Nanobody edits against a RES domain-containing protein

The target is a RES domain-containing protein from Alphaproteobacteria: MIKPKPFKATVVRASKPGWAYAPTSGEGAAKHGGRFNPKGVPALYTSLSFDTCAREVRFTFNTDPYTFYYLTVSSPLIIDLTDPAIRKKLKVGWNELACPNWESEMHRGLVPASHRVATRLIDAGYHGILVPSFAPNAAPEDVNLVLWRWTSDDQSQAGDQTAARVEVNNREALPKDRASWT

The starting nanobody, numbered sequentially along its chain, is: QVQLVESGGGLVQAGGSLRLSCAASGRTSSTNAVGWFRQAPGKERESVAAILVRDDMTHYADSVKGRFTISRDNSKNTVYLQMNSLKPEDTAVYYCAASKRLTFTTDRLYNYWGQGTQVTVSS

This is the structural model for those sequences.
Amino acid sequence: MIKPKPFKATVVRASKPGWAYAPTSGEGAAKHGGRFNPKGVPALYTSLSFDTCAREVRFTFNTDPYTFYYLTVSSPLIIDLTDPAIRKKLKVGWNELACPNWESEMHRGLVPASHRVATRLIDAGYHGILVPSFAPNAAPEDVNLVLWRWTSDDQSQAGDQTAARVEVNNREALPKDRASWT
Amino acid sequence: QVQLVESGGGLVQAGGSLRLSCAASGRTSSTNAVGWFRQAPGKERESVAAILVRDDMTHYADSVKGRFTISRDNSKNTVYLQMNSLKPEDTAVYYCAASKRLTFTTDRLYNYWGQGTQVTVSS
Repeated sequence: MIKPKPFKATVVRASKPGWAYAPTSGEGAAKHGGRFNPKGVPALYTSLSFDTCAREVRFTFNTDPYTFYYLTVSSPLIIDLTDPAIRKKLKVGWNELACPNWESEMHRGLVPASHRVATRLIDAGYHGILVPSFAPNAAPEDVNLVLWRWTSDDQSQAGDQTAARVEVNNREALPKDRASWT
Repeated sequence: QVQLVESGGGLVQAGGSLRLSCAASGRTSSTNAVGWFRQAPGKERESVAAILVRDDMTHYADSVKGRFTISRDNSKNTVYLQMNSLKPEDTAVYYCAASKRLTFTTDRLYNYWGQGTQVTVSS
């Protein structure tokens, strides 16, 4: 058991135009599965900087247009899996997080190690994880936040106090540095 | 690559005020957040306040809300912590830190750290 600590950060998320009207929806991840969620399990994949998110999109979104959102997240139940001491305490191996074959394994009907880690932490009541980016050209500072349990301003403010709070920051829907787009 | 120097610490009576400064030098263009942390003897280091460079969004620990204000002077690469209505429990070493990430509270996500400045609040 990891001691709860206040967590707050701003994160960046990219979406295709079909999902842009629901920036905190986890239904796309539930439909397709992700590295840290089996199909059927909603998840919200975000990055702790614009540059991290842009590198993720270059890997995930081919030439399709996309929209960037800034979200503010707060929760006492985020697990920092970038910390080796936390990984040791939770008995989570680096290869279980990186899990490079997760997608092909999932499509073959196998359970990727990263899904077993995620399921264990979800069942323990954690709201989400910090993990390194596993994108091809990731920099050492590239960190993602993956949420499994959250509430947002766009949905209900009724107090599920066991969930991460997510606030959409409407002021900065697009980056101001256009050099990163050309 | 980024160097941070704190100043403004010292001894002050309860109810008094201090203003801490954190001057940044080096390659500061990749910095996304600046925060103040503190550590009292025998305690874990804790987040006090943080500010995001892009939009000046701030966060404060509950224990300092309404008494402390974080602010930035872009022209001087300097971040300030104005500490009002100081209490003996505010006694700690205060550290300035900078991050390449949009983080407020998580000290492991801060890349660069100052040496710390002592704040002592007498009763």

All structures and outcomes here are computed, not measured, with each effect resting on how a predicted interface scores.

What happens with L52R in CDR2 and L109S in CDR3? Binder L52 grazes target T10, while L109 lightly brushes target L48, L130 and V143. The predicted effect is strongly negative, and no reliable pose emerges. These leucines may support the binding loops in ways that polar replacements cannot.

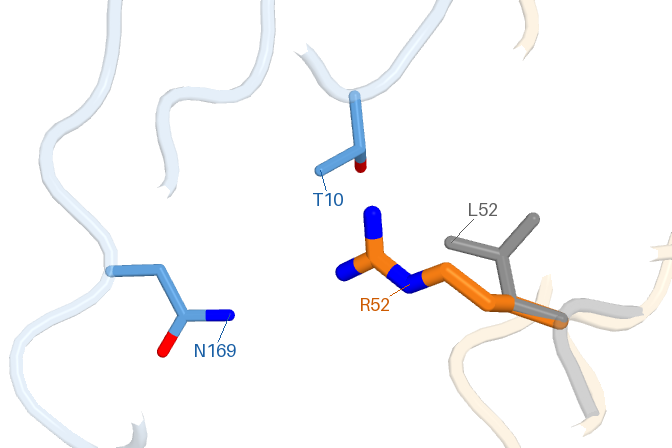
L52R is overlaid on the earlier pose near target T10 and N169, with the old side chain gray, the new one orange and target residues blue. The close-ups each come from a single predicted structure, whose polar contacts are dashed; a bond that most other predictions lack is treated as absent in the text.

How do F104E and R108N fare in CDR3? F104 pairs backbones with target K8 and lies against K8 and A9. R108 forms salt bridges with target D80 and D83 and hydrogen-bonds to the T82 backbone. This mutant is far inferior by the score, with no dependable pose. Losing both an aromatic surface and a complementary charge is a plausible cause.

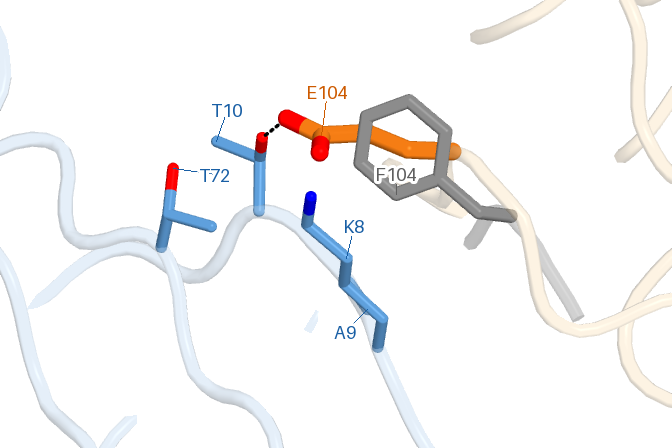
F104E is shown with target K8, A9, T10 and T72.

What about H59Y, L102A and T103F? In the binder, H59 rests on target K8, and T103 skims K8 and A9. L102 makes backbone hydrogen bonds with target T10 and L48 and packs against both, as well as Y70. The predicted effect is sharply negative. The pose moves, Y59 stays on K8 and F103 meets A9 and L48, but A102 keeps only the T10 backbone bond. Alanine is probably too small to fill the leucine's place.

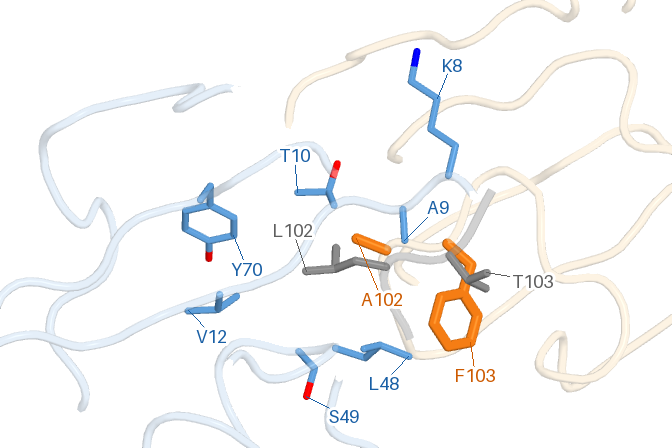
L102A and T103F appear with target K8, A9, T10, L48 and Y70.

What follows from H59Q, L102N and L109W? These replace the histidine on target K8, the leucine between target T10, L48 and Y70, and the leucine near target L130. By the score, the mutant falls far below the incumbent, still the starting design. Its placement is uncertain, so lost hydrophobic packing at 102 and crowding at 109 are only conjectures.

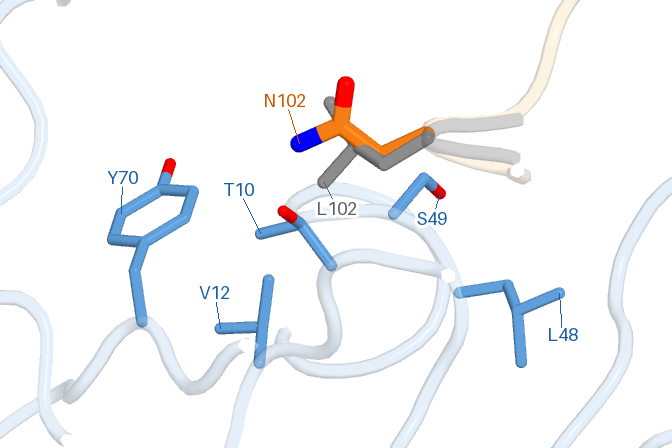
L102N is overlaid on the earlier pose beside target T10, L48 and Y70.

How does the binder respond to L52W, R101Y and F104Y? R101 lies against target L48, E141 and V143 and hydrogen-bonds to the E141 backbone. L52 is near target T10, and F104 covers K8 and A9. A large negative effect is predicted, without a trustworthy pose. The new rings may be hard to accommodate together.

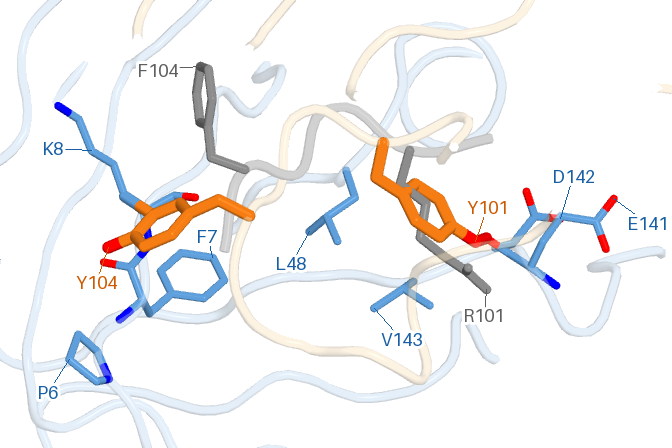
R101Y and F104Y are drawn with target K8, L48, E141 and V143.

What do D55V, M57Q and L102N do together? In CDR2, D55 has no steady contact, and M57 just reaches target T10, T72 and N169. L102 sits among target T10, L48 and Y70. The mutant is inferior by the score. V55 takes over from binder R54 on Y70, and Q57 hydrogen-bonds to T10 and T72. N102 preserves the backbone bonds but no longer packs on L48 or Y70, a loss the added polar contacts may not repay.

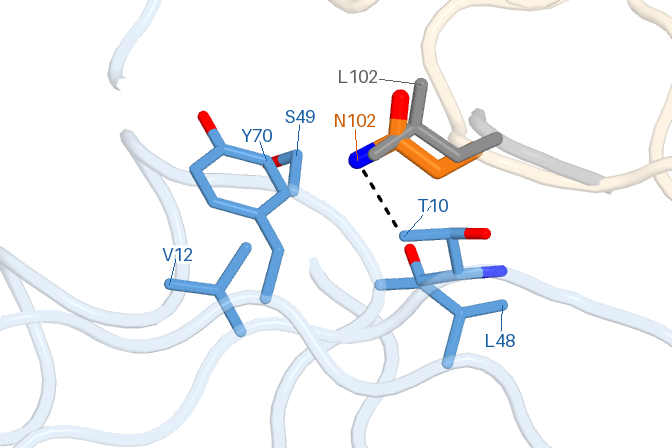
L102N is shown among target T10, V12, L48, S49 and Y70.

What comes of D55E and L109V? D55 lacks a stable target partner, and L109 only brushes target L48, L130 and V143. The predicted effect is heavily negative, and the binder cannot be placed reliably. Such sparse contacts do not explain the drop, although every mutant so far that alters L109 has lacked a clear pose.

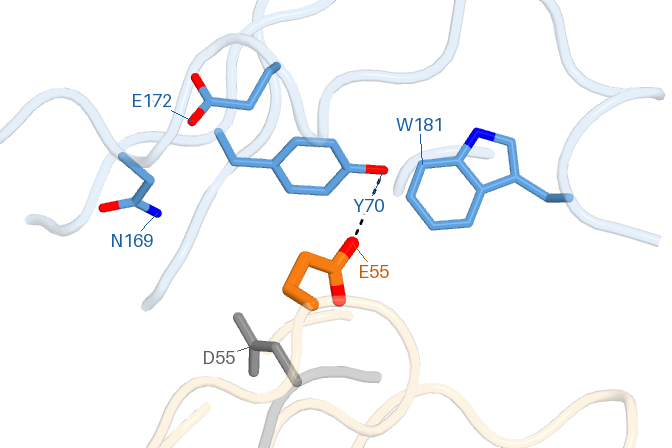
D55E appears with target Y70, N169, E172 and W181.

Where do H59Y, L102N and R108L lead? The old residues touch target K8, the T10/L48/Y70 patch and the D80/D83 pair, respectively. The result is far inferior by the score, again with an uncertain pose. N102 allowed a pose earlier, so removing the arginine's charge may add to the damage.

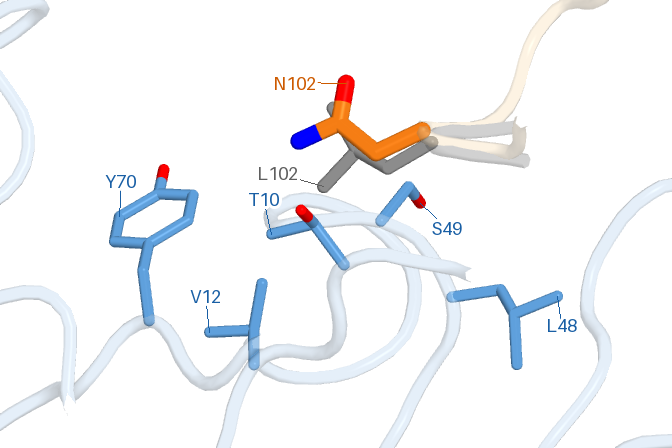
L102N is laid onto the earlier pose with target T10, L48 and Y70.

What is the effect of R54I, K100L and R101T? Binder R54 leans on target Y70, K100 on E141, and R101 on L48, E141 and V143. The predicted effect is strongly positive, and this mutant becomes the incumbent. In a shifted pose, I54 and L100 keep their predecessors' partners, while T101 retains only L48. Shorter, uncharged side chains may seat more easily than three flexible cations, though no one edit can be credited.

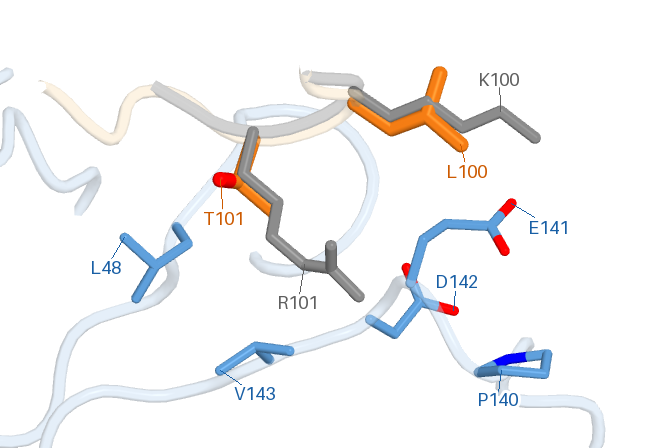
R101T and K100L are shown with target L48, P140, E141, D142 and V143.

How do A98P and F104L compare with this incumbent? A98 has no steady target contact, while F104 covers target K8 and A9. The score is essentially unchanged, and the incumbent stays. P98 gains no partner, and L104 keeps the K8 backbone bond and packing but loses A9. Binder M57 now meets target K8 and T72, while H59 leaves K8. An aromatic ring seems dispensable at 104.

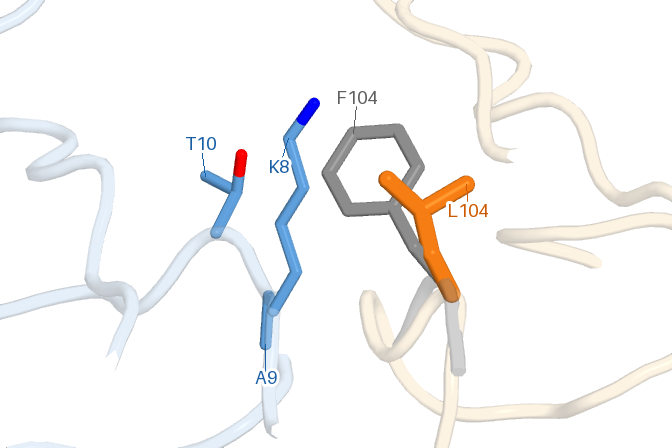
F104L is drawn beside target K8, A9 and T10.

What about T28I, S29G and T105W? In CDR1, T28 rests on target W181 and S29 grazes S180, while T105 in CDR3 hydrogen-bonds to the target K8 backbone. Here the predicted effect is negative. Both CDR1 contacts vanish, and W105 lies against K8 without the threonine's hydrogen bonds. Either loss could be responsible.

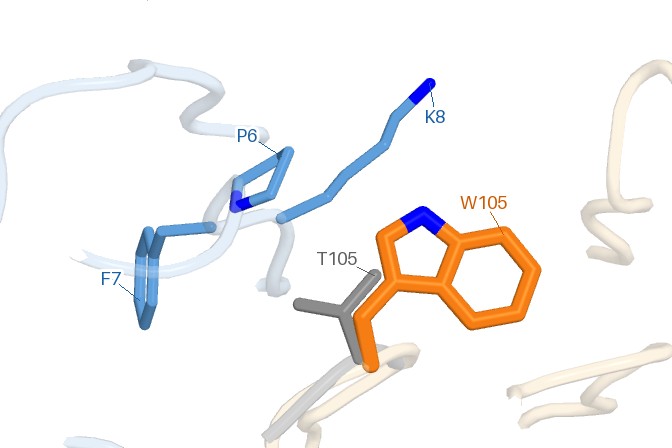
T105W appears with target P6, F7 and K8.

How do A98F and F104E fare? A98 has no regular partner, and F104 lies over target K8 and A9. By the score, the pair is inferior. F98 finds no steady contact, while E104 keeps the backbone bond, adds a salt bridge to K8 and loses A9. An exposed charge pair may be worth less than nonpolar cover, or F98 may disturb the loop's base.

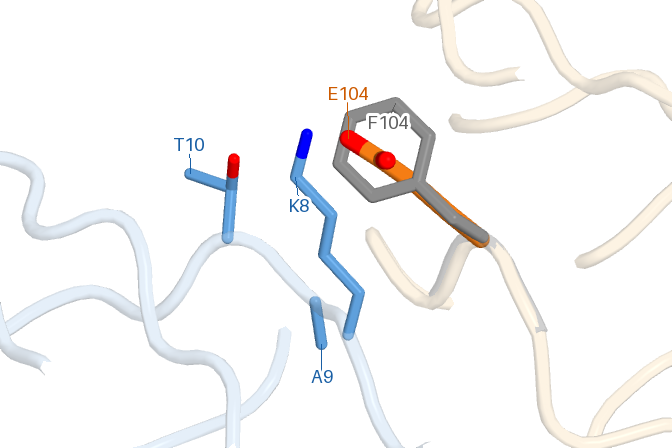
F104E is shown against target K8, A9 and T10.

What happens with T31I, L102K and R108N? Binder T31 touches target W181, L102 packs against T10 and Y70, and R108 pairs with D80 and D83. The predicted effect is very negative. I31 loses W181, and K102 keeps the leucine's contacts but brings charge to a fairly nonpolar spot. N108 hydrogen-bonds to D80 and T82, probably a poor substitute for two salt bridges.

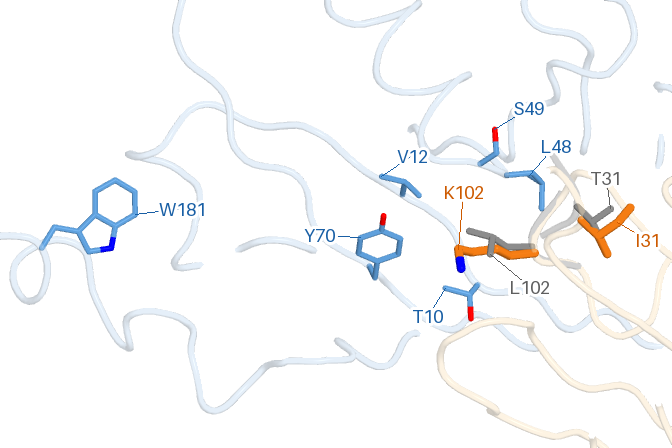
L102K and T31I are drawn with target T10, L48, Y70 and W181.

What do I54M and T106L bring? I54 rests on target Y70, and T106 only skims target F7 and D80. This mutant is superior by the score and takes over as the incumbent. The pose shifts, M54 stays on Y70, and L106 packs against target K5 and F7. Binder D107 gains a salt bridge with K5, and T105 a bond to the target P6 backbone. A larger nonpolar residue plausibly suits F7, although M54 may contribute too.

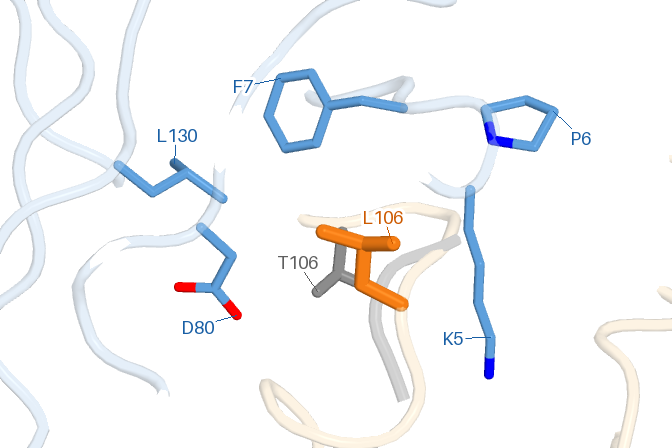
T106L is shown with target K5, P6, F7, D80 and L130.

How does the design take T101V, T105L and D107Y? T101 touches target L48, T105 hydrogen-bonds to the backbone of target P6 and K8, and D107 pairs with K5. The predicted effect is large and negative. V101 keeps L48, but L105 trades hydrogen bonds for packing on P6, F7 and K8. Y107 has no steady partner, and binder L106 loses F7. The polar links probably hold this stretch of CDR3 in position.

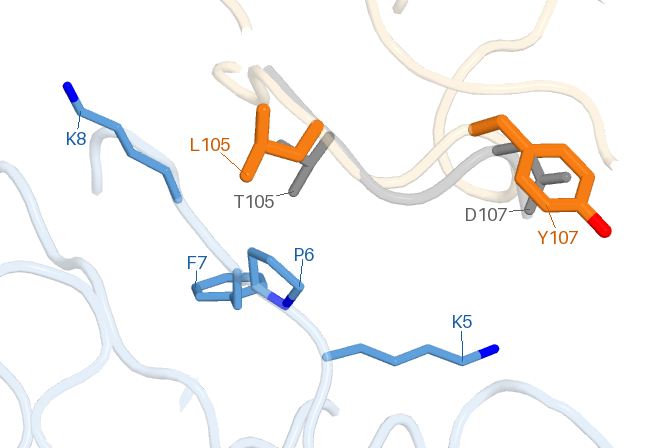
T105L and D107Y appear beside target K5, P6, F7 and K8.

What results from L102I and R108G? L102 packs against target T10 and Y70, while R108 engages D80, T82 and D83. The mutant proves far inferior by the score. I102 keeps its backbone bonds and adds packing on target L48 and S49, whereas G108 loses all steady contact. The missing arginine is therefore the likelier cause.

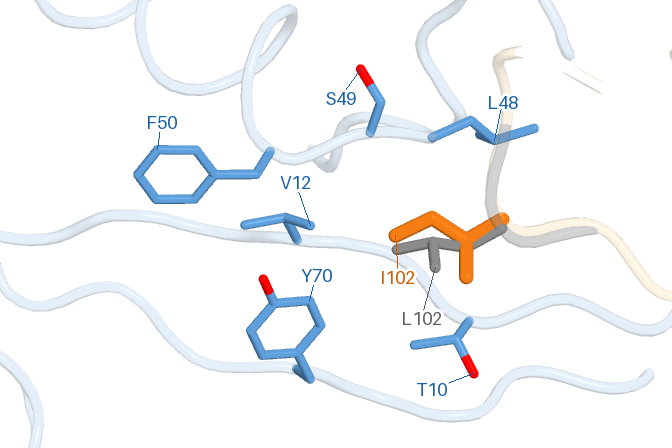
L102I is drawn among target T10, V12, L48, S49, F50 and Y70.

What about M57Q, T101S and D107E? M57 lightly touches target T10, T72 and N169, T101 rests on L48, and D107 pairs with K5. A negative effect is predicted. Q57 hydrogen-bonds to T72 and S101 keeps L48, but E107 loses the salt bridge despite having the same charge. Side-chain length may matter at 107.

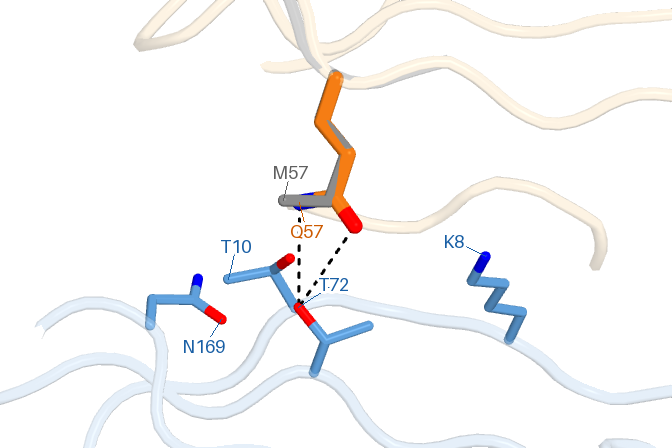
M57Q is shown with target K8, T10, T72 and N169.

The best design overall carries R54M, K100L, R101T and T106L. It has a confidently predicted interface and is far superior to the start by the score. Its sequence is: QVQLVESGGGLVQAGGSLRLSCAASGRTSSTNAVGWFRQAPGKERESVAAILVMDDMTHYADSVKGRFTISRDNSKNTVYLQMNSLKPEDTAVYYCAASLTLTFTLDRLYNYWGQGTQVTVSS

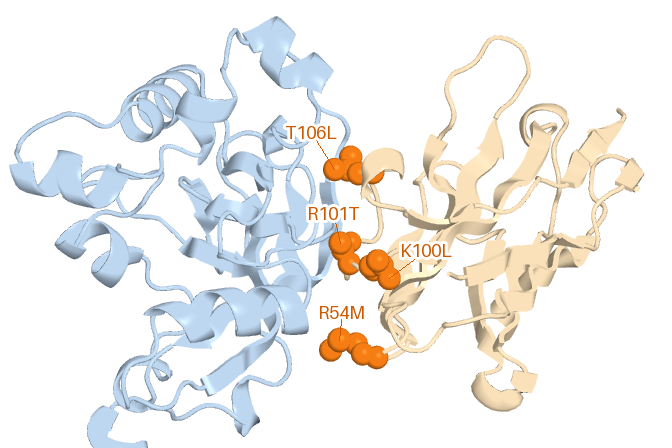
The whole final complex shows the target in pale blue, the binder in pale orange and side chains that differ from the start as orange spheres.

What does this target want from a binder? The predictions favor a CDR3 that pairs its backbone with target K8, T10 and L48 through binder positions 102, 104 and 105. Nonpolar side chains suit the packing sites: leucine at 102 against T10 and Y70, phenylalanine or leucine at 104 over K8, leucine at 106 on F7, and methionine at 54 on Y70. Uncharged L100 and T101 are favored beside target E141 and L48. The polar anchors are T105 for the target backbone, D107 for K5, and R108 for D80 and D83.

The predictions discourage replacing those anchors, putting small or polar residues or an acid in place of L102 and F104, and altering L109. Because the edits always come in groups, each preference remains an inference.